# Editing a minibinder against a Haloarcula winged helix-turn-helix protein

The site posed a mixed chemical problem. Spread over the target's helices and strands, nonpolar leucine, methionine and alanine side chains lay among threonines, acidic residues, a histidine and an arginine. A binder covering such a surface has to shield the greasy parts without leaving polar groups deprived of water or a partner.

The target was a winged helix-turn-helix domain-containing protein from unclassified Haloarcula, possibly a single domain of it.

Target sequence: MVQFEIDDLMDEILDLFQEEGNLTTGALIDMTGTSRQTVKKRLDKLHAAECIVHVHSPTALYRLVDDPREDSEASPQSPSSSDTEGVPEDE

Starting minibinder, 92 residues: SLEKELIKYFDGNEETLLQTLQEAAQGDEHAAEVFGIIAQLLLRHQKSDAAADQMAEYLLNLSSQYSPMLHKIVQKRVEEWREKRAKKKKKQ

Computed backbone of the complex, before any changes:
């Protein structure tokens, strides 16, 4: 999963999507305190990667369908960076 | 203002907000559901419980002015939000 970098803002946007399920561009601008242009660039990347889909285009309402971070921190059984069965801890 | 806060969640576009409300008033159930989703987002991200209660009253009054269908959807969303807020307080 190296098609784009996940910076602090992208991480925040993805966390918000995980909490809400559906978000508008305007809501993300309000919640992150970040410019429309910057938020839209991040959403365009997520949409192009098929991580989010349009629920309602005129309101710019999206739904998260695939979190690009999940292969590195999604599994409680394998918290490390490598694919090993049952390796117990990582930070 | 409450209206300005709502417009922010409609991509900063008052015309988009009005179109969505008018489509719901004309019986477009999808438009009404979208308004309800966005209303609930707005409620969850208010700066205080007092601000959220004021916004909930505003949204209920606004929706009642457009159609009974929209009002019912907003009532359901406000009730869901109130339940989640109460549940969150209980966990503390």
């Amino acid at each position: 999963m190296v098609q784009f970098e996940i910076d602090d803002l992208m991480d925040e946007i993805l966390d918000l999507f995980q909490e809400e399920g559906n978000l508008t561009t305007g809501a993300l601008i309000d919640m992150t305190g970040t410019s429309r242009q910057t938020v839209k660039k991040r959403l365009d990347k997520l949409h192009a990667a098929e991580c989010i889909v349009h629920v309602h285009s005129p309101t710019a309402l999206y739904r998260l369908v695939d979190d690009p971070r999940e292969d590195s921190e999604a599994s409680p059984q394998s918290p490390s960076s490598s694919d090993t069965e049952g390796v117990p801890e990582d930070e | 203002s409450l209206e300005k806060e709502l417009i922010k969640y409609f991509d900063g576009n008052e015309e988009t907000l009005l179109q969505t409300l008018q489509e719901a008033a004309q019986g477009d159930e999808h438009a009404a559901e979208v308004f309800g989703i966005i209303a609930q987002l707005l409620l969850r991200h208010q700066k205080s419980d007092a601000a959220a209660d004021q916004m909930a009253e505003y949204l209920l009054n606004l929706s009642s002015q457009y159609s009974p269908m929209l009002h019912k959807i907003v009532q359901k969303r406000v009730e869901e939000w109130r339940e989640k807020r109460a549940k969150k307080k209980k966990k503390q």

All structures and binding outcomes here were computed, not measured. Each mutant was made from, and compared with, the best design so far, called the incumbent. Residues belong to the binder unless marked as the target's.

## Thr16Val and Val34Ala

With Thr16Val and Val34Ala, predicted binding improved over the starting design. In helix 2, Val16 kept threonine's contact with target Thr59 while replacing a hydroxyl with a methyl, which may have been easier to bury. In helix 3, the smaller Ala34 still met target His56 but no longer reached target Leu61. Neither edit could be credited alone, and both were carried forward in the new incumbent.

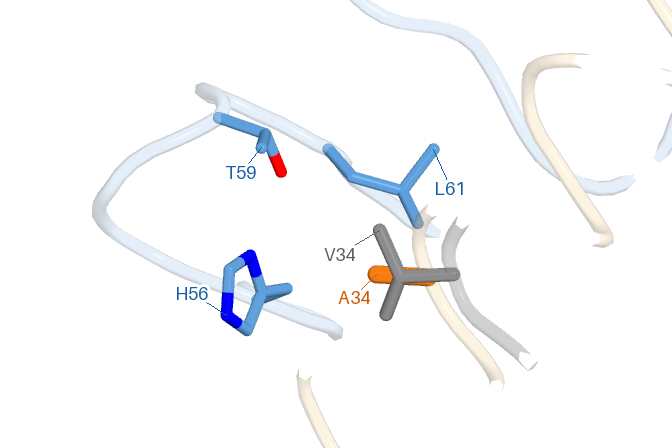
Val34Ala beside target His56, Thr59 and Leu61, with the old side chain gray, the new one orange and target residues blue. Only one of the repeated predictions is pictured each time, with dashes for its possible hydrogen bonds; the text goes by what most predictions agree on, which may be fewer bonds.

## His45Gln and Arg82Lys

The computed binding call for His45Gln with Arg82Lys was a large loss. His45, in helix 3, had hydrogen-bonded to target Glu20 and rested against both it and target Met31. Gln45 kept only the methionine contact, and Tyr9 lost its own contact with that residue. Position 82, in helix 5, stayed off the interface, so the lost link to target Glu20 seemed the likelier cause.

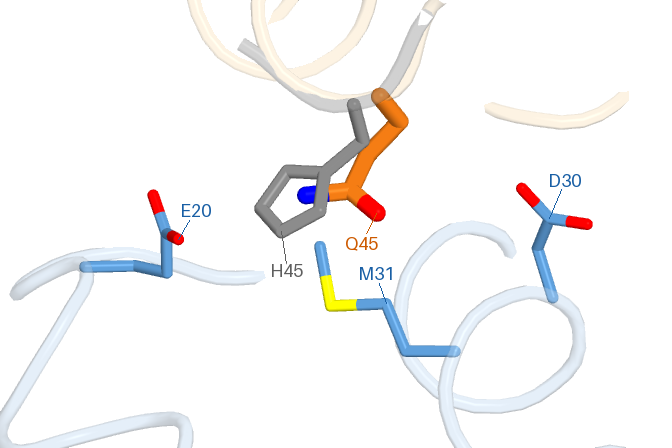
His45Gln with target Glu20, Asp30 and Met31.

## Val16Phe and His45Trp

The Val16Phe and His45Trp edits severely compromised predicted affinity. Phe16 lay against target Pro58 instead of target Thr59. Trp45 reached target Leu16 and Met31 but gave up target Glu20, and Tyr9 again parted from target Met31. New helix 2 contacts with target His56 and Pro58 did not compensate. The larger rings may have displaced better-matched interactions.

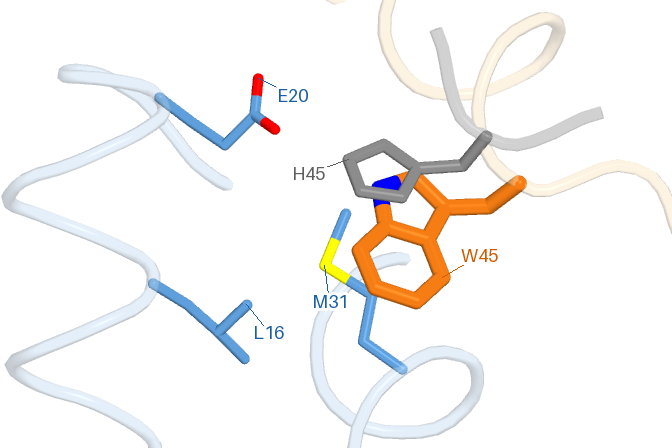
His45Trp with target Leu16, Glu20 and Met31.

## Tyr9Phe, Phe10Arg and His30Tyr

Together, Tyr9Phe, Phe10Arg and His30Tyr were strongly unfavorable for modelled binding. In helix 1, Phe9 kept the backbone hydrogen bond to target Thr24 and added one to target Ala27, but lost target Met31. Arg10, in the following loop, still lay against target Thr59, bringing a charge where a nonpolar ring had been. Either change might have been costly. Tyr30, in helix 3, engaged target Val55 and His56 more fully than histidine had, without rescuing the mutant.

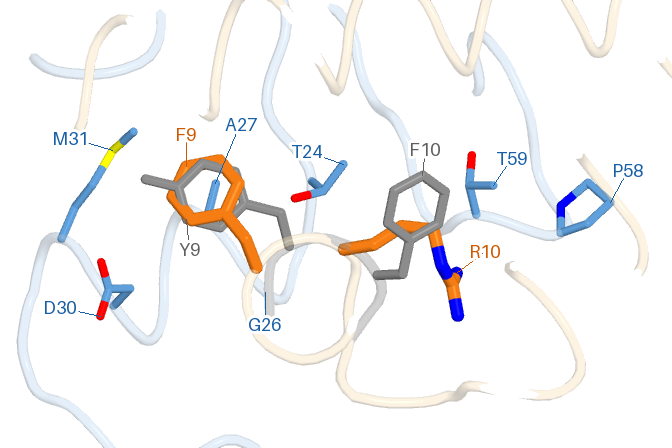
Tyr9Phe and Phe10Arg with target Thr24, Ala27, Asp30, Met31 and Thr59.

## Asn13Ser, His30Glu and Ala39Gly

The complex bearing Asn13Ser, His30Glu and Ala39Gly was predicted to be tighter than the incumbent's. Loop position 13 and helix 3 position 39 had no lasting target contact before or after, and Glu30 only grazed target His56, as histidine had. The contacts did not explain the gain. All three edits were carried forward in the new incumbent.

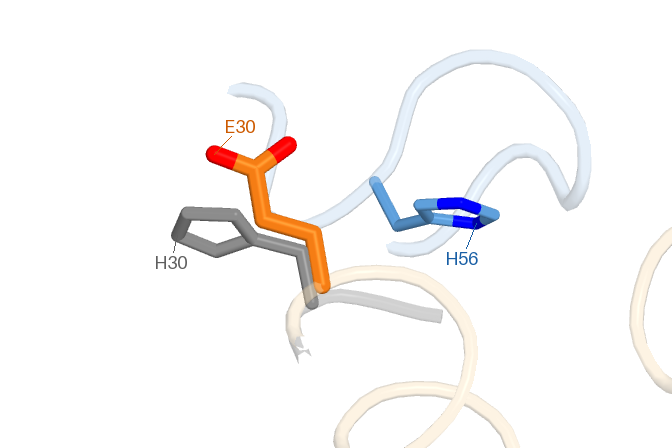
His30Glu beside target His56.

## Asp11Trp and Leu41Tyr

With Asp11Trp and Leu41Tyr, predicted binding deteriorated sharply. Loop residue Asp11 had formed a salt bridge with target Arg36, while Leu41, in helix 3, had nestled among target Glu20, Leu23 and Met31. The mutant could not be placed reliably on the target, so its contacts were unknown. Tryptophan cannot form that salt bridge, and tyrosine may have been too bulky for leucine's space.

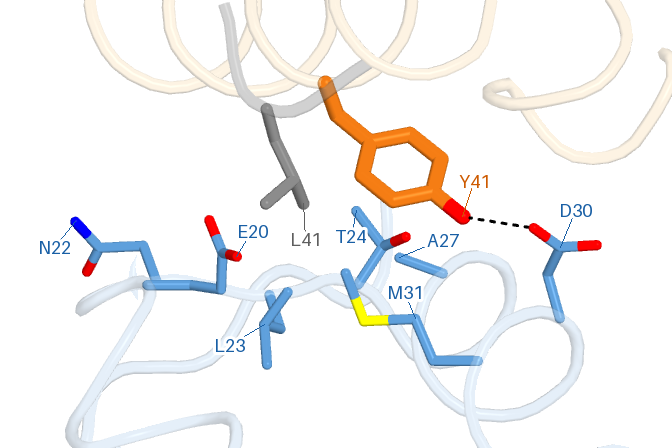
Leu41Tyr with surrounding target residues, including Glu20, Leu23 and Met31.

## Gln26Asn, Ala52Gly and Lys91Ala

The computed binding call for Gln26Asn, Ala52Gly and Lys91Ala was essentially no change. These positions, in helices 2, 4 and 5, made no persistent target contact in either design, which probably explained the tolerance. The incumbent stayed.

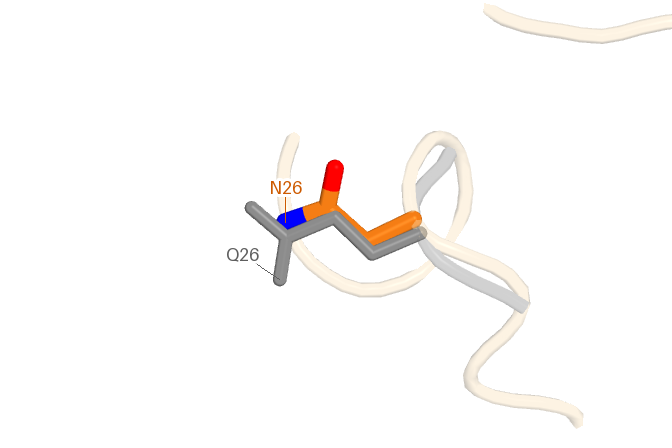
Gln26Asn, with no target residue near enough to draw.

## Glu29Pro and Leu59Ile

The Glu29Pro and Leu59Ile edits greatly reduced expected affinity. Neither position engaged the target before or after, and a new hydrogen bond from Glu23 to target His56 did not account for the loss. Proline lacks an amide hydrogen and restricts the backbone, so it may have disturbed helix 3. A contribution from the β-branched Ile59 in helix 4 could not be excluded.

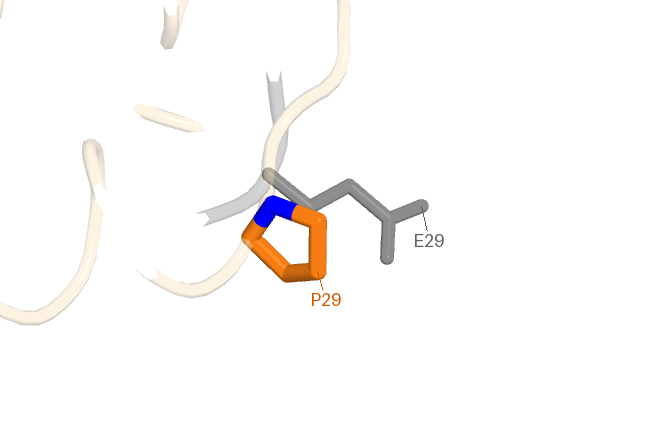
Glu29Pro, with no target residue within drawing range.

## Lys8Gln, Tyr9Leu and Arg44His

The combination of Lys8Gln, Tyr9Leu and Arg44His was highly unfavorable for predicted binding. Position 8 remained at the fringe of the interface. Leu9 kept the backbone bond to target Thr24 and contact with target Ala27, but lost target Asp30 and Met31. In helix 3, His44 offered target Glu20 a hydrogen bond in place of arginine's salt bridge, and His45 let go of that glutamate. The shorter side chains plausibly weakened the hold of both helices.

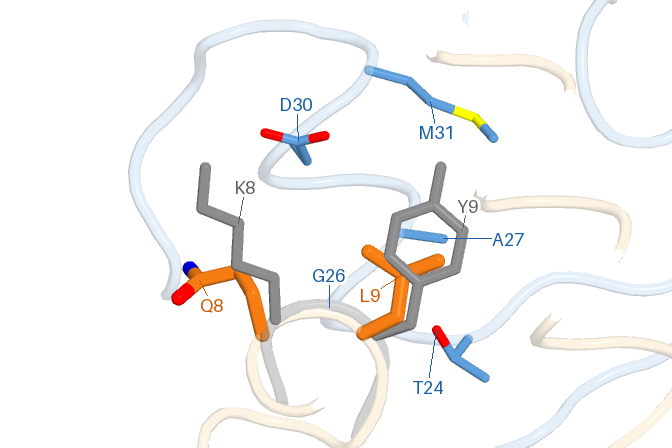
Tyr9Leu and Lys8Gln with target Thr24, Gly26, Ala27, Asp30 and Met31.

## Glu30His, Ala34Val and Arg44Asn

The complex bearing Glu30His, Ala34Val and Arg44Asn was modelled as much looser than the incumbent's. The first two edits restored starting residues and added contacts: His30 met target Val55 and His56, and Val34 regained target Leu61. The short, neutral Asn44 lost touch with target Glu20. The missing salt bridge was a likely cost, although reversing earlier edits may also have contributed.

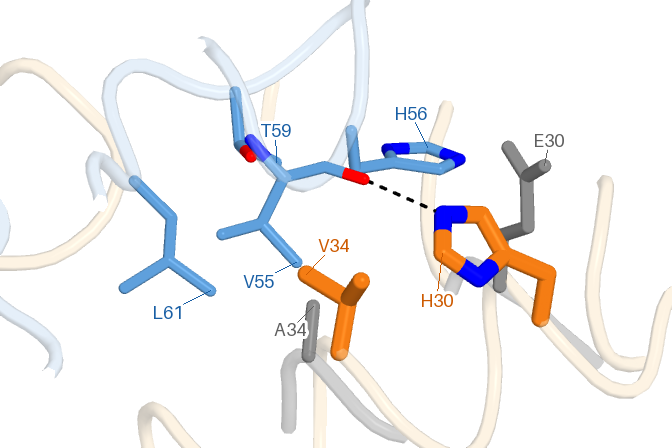
Ala34Val and Glu30His with target Val55, His56, Thr59 and Leu61.

## Glu30Tyr, Leu41His and Arg44Lys

With Glu30Tyr, Leu41His and Arg44Lys, predicted binding fell far below the incumbent's. The binder shifted on the target. His41 and Lys44 both bonded to target Asp30, leaving target Glu20, while Tyr30 lay against target Val55 and Leu61. Tyr9 lost target Thr24, Ala27 and Asp30. A polar residue in leucine's largely nonpolar setting may have prompted the shift, and keeping a positive charge at position 44 did not prevent it.

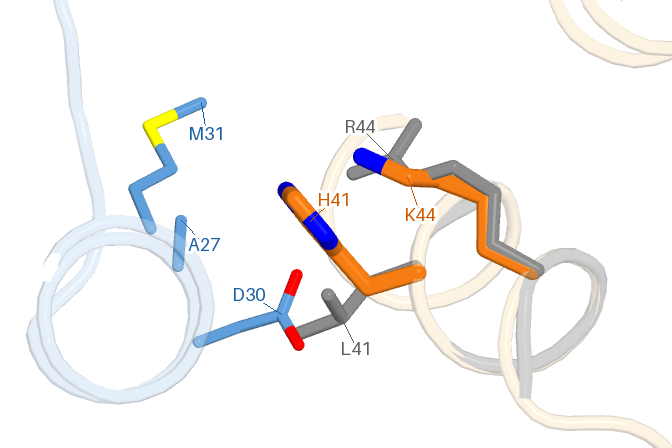
Leu41His and Arg44Lys with target Ala27, Asp30 and Met31, the old binder overlaid on the new pose.

## Glu23Arg, Ala34Arg and Ile37Leu

The computed binding call for Glu23Arg, Ala34Arg and Ile37Leu was a heavy loss. In the incumbent, Glu23 in helix 2 had skimmed target His56, Ala34 had sat against it, and Ile37 had contacted target Asn22 and Leu61. No dependable arrangement of the mutant complex emerged. Crowding by a long, charged arginine in alanine's place was one possible cause.

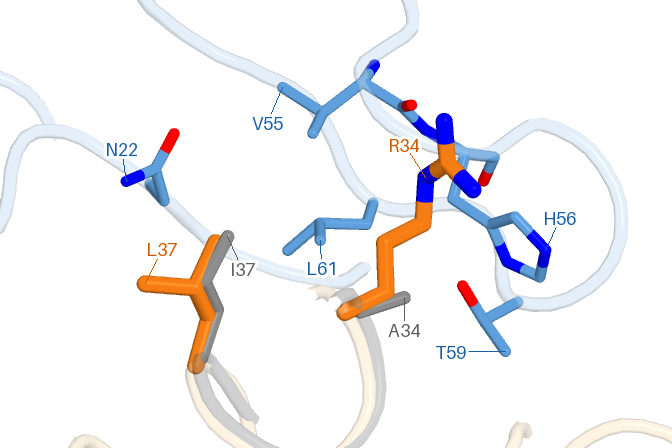
Ile37Leu and Ala34Arg with target Asn22, His56 and Leu61, the mutant overlaid on the earlier design's pose.

## Lys8Ile, Ile37Arg and Leu41Ile

The Lys8Ile, Ile37Arg and Leu41Ile edits badly compromised modelled affinity. Position 8 stayed marginal. Arg37 lost target Leu61 and only brushed target Asn22. Ile41 kept target Leu23 but traded target Glu20 and Met31 for target Asn22. Poorer nonpolar packing along helix 3 probably outweighed a new hydrogen bond from Tyr9 to target Asp30.

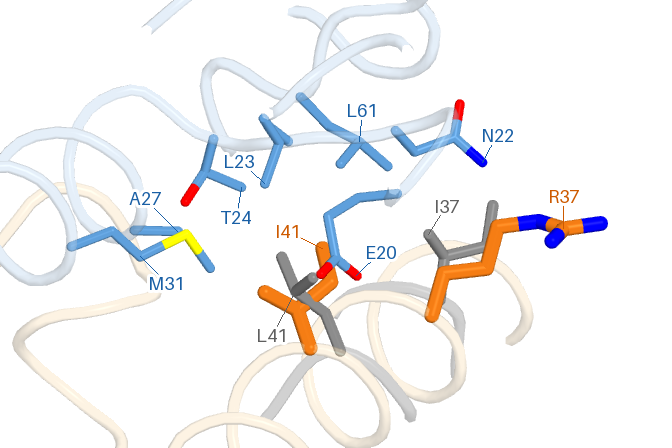
Leu41Ile and Ile37Arg with target Glu20, Asn22, Leu23, Met31 and Leu61.

## Glu29Pro and Lys76Glu

Glu29Pro with Lys76Glu was strongly unfavorable for predicted binding. Neither position 29 nor position 76, in helix 5, held a target contact in either design. Lys8, Tyr9 and Leu41 actually gained interactions, so the contacts left the loss unexplained. Pro29 had now accompanied large losses with different partner edits, which strengthened the suspicion that it disturbed helix 3.

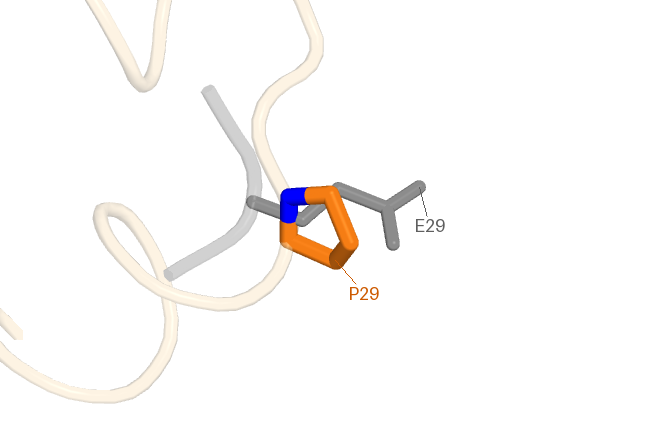
Glu29Pro, with no target residue close enough to show.

## Arg44Asn, Lys76Glu and Ala86Lys

The complex bearing Arg44Asn, Lys76Glu and Ala86Lys was expected to be looser than the incumbent's. Asn44 replaced the salt bridge to target Glu20 with a hydrogen bond, and His45 lost its packing against that residue. Both helix 5 edits stayed off the interface, while Tyr9 gained a hydrogen bond to target Asp30. A neutral amide seemed an incomplete substitute for arginine's charge and reach.

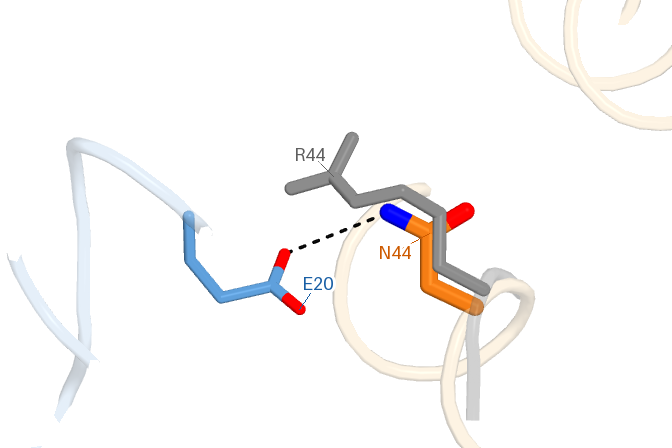
Arg44Asn beside target Glu20.

## Glu33Asn, Ala50Lys and Ser64Ala

With Glu33Asn, Ala50Lys and Ser64Ala, predicted binding persisted about unchanged. Position 33 in helix 3 and positions 50 and 64 in helix 4 had no sustained target contact before or after, so their altered charge and polarity apparently mattered little. The edits were not kept.

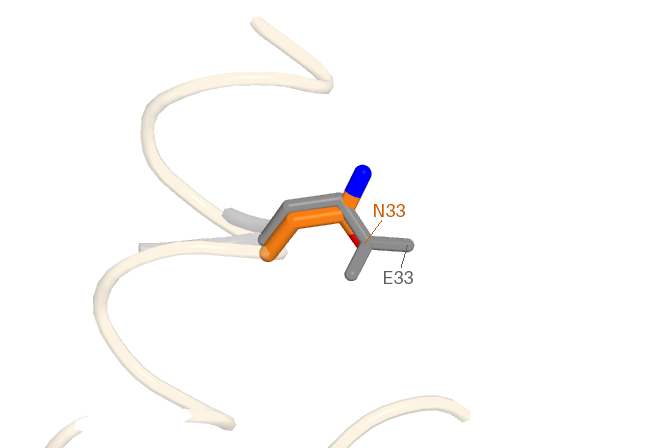
Glu33Asn, with no target residue near enough to appear.

## Glu23Ala and Lys72Glu

The computed binding call for Glu23Ala with Lys72Glu was no appreciable change. Ala23 gave up a glancing contact with target His56, suggesting that it had contributed little, and position 72 in helix 5 remained out of contact. The incumbent stayed.

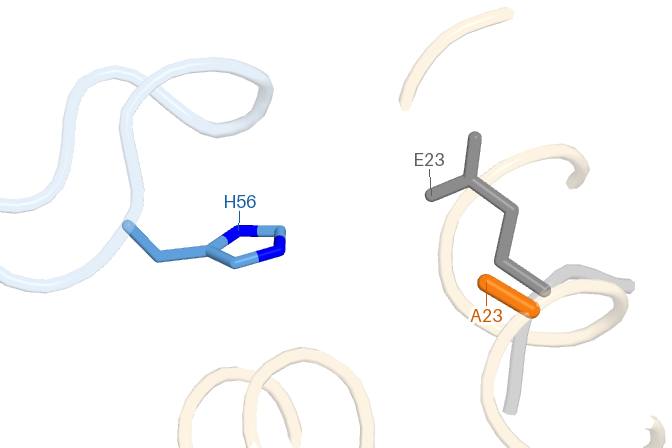
Glu23Ala beside target His56.

## The best design: Asn13Ser, Thr16Val, His30Glu, Val34Ala and Ala39Gly

The best design combined Thr16Val and Val34Ala with Asn13Ser, His30Glu and Ala39Gly. Its predicted binding was far better than the starting design's, and its interface was modelled with confidence.

Final sequence: SLEKELIKYFDGSEEVLLQTLQEAAQGDEEAAEAFGIIGQLLLRHQKSDAAADQMAEYLLNLSSQYSPMLHKIVQKRVEEWREKRAKKKKKQ

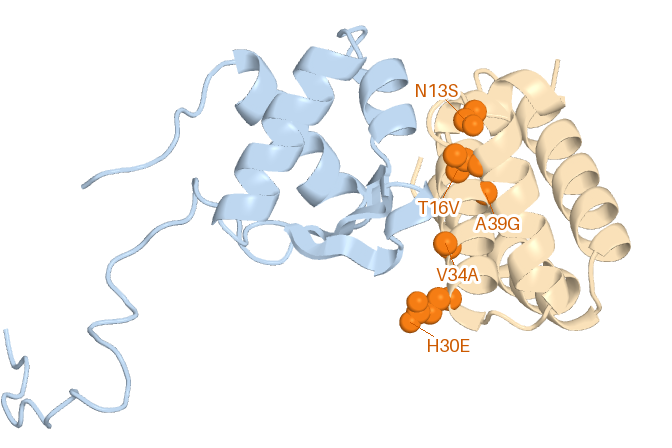
The whole final complex, with the target pale blue, the binder pale orange and side chains that differ from the start as orange spheres.

## What this target wants from a binder

The predictions favored an interface built around helix 3, although edits always came in groups, so preferences at single positions remain inferences. Aliphatic Ile37, Ile38 and Leu41 together covered target Leu23, Thr24, Met31 and Leu61. Beside them, target Glu20 was best served by a salt bridge from Arg44 and a hydrogen bond from His45.

Around that core, the favored design laid the aromatic Tyr9 across target Ala27, Asp30 and Met31, with its backbone bonded to target Thr24, and paired acidic Asp11 with target Arg36. Nonpolar Phe10 and Val16 joined Thr20 around target Thr59, and a small Ala34 sat against target His56.

The predictions disfavored mutants with arginine at position 34 or 37, a bulky ring at 11 or 16, proline at 29, or replacements for Tyr9, Leu41, Arg44 or His45. Several positions outside the interface tolerated change, but added contacts with target Val55, His56 or Pro58 never made up for a disrupted core.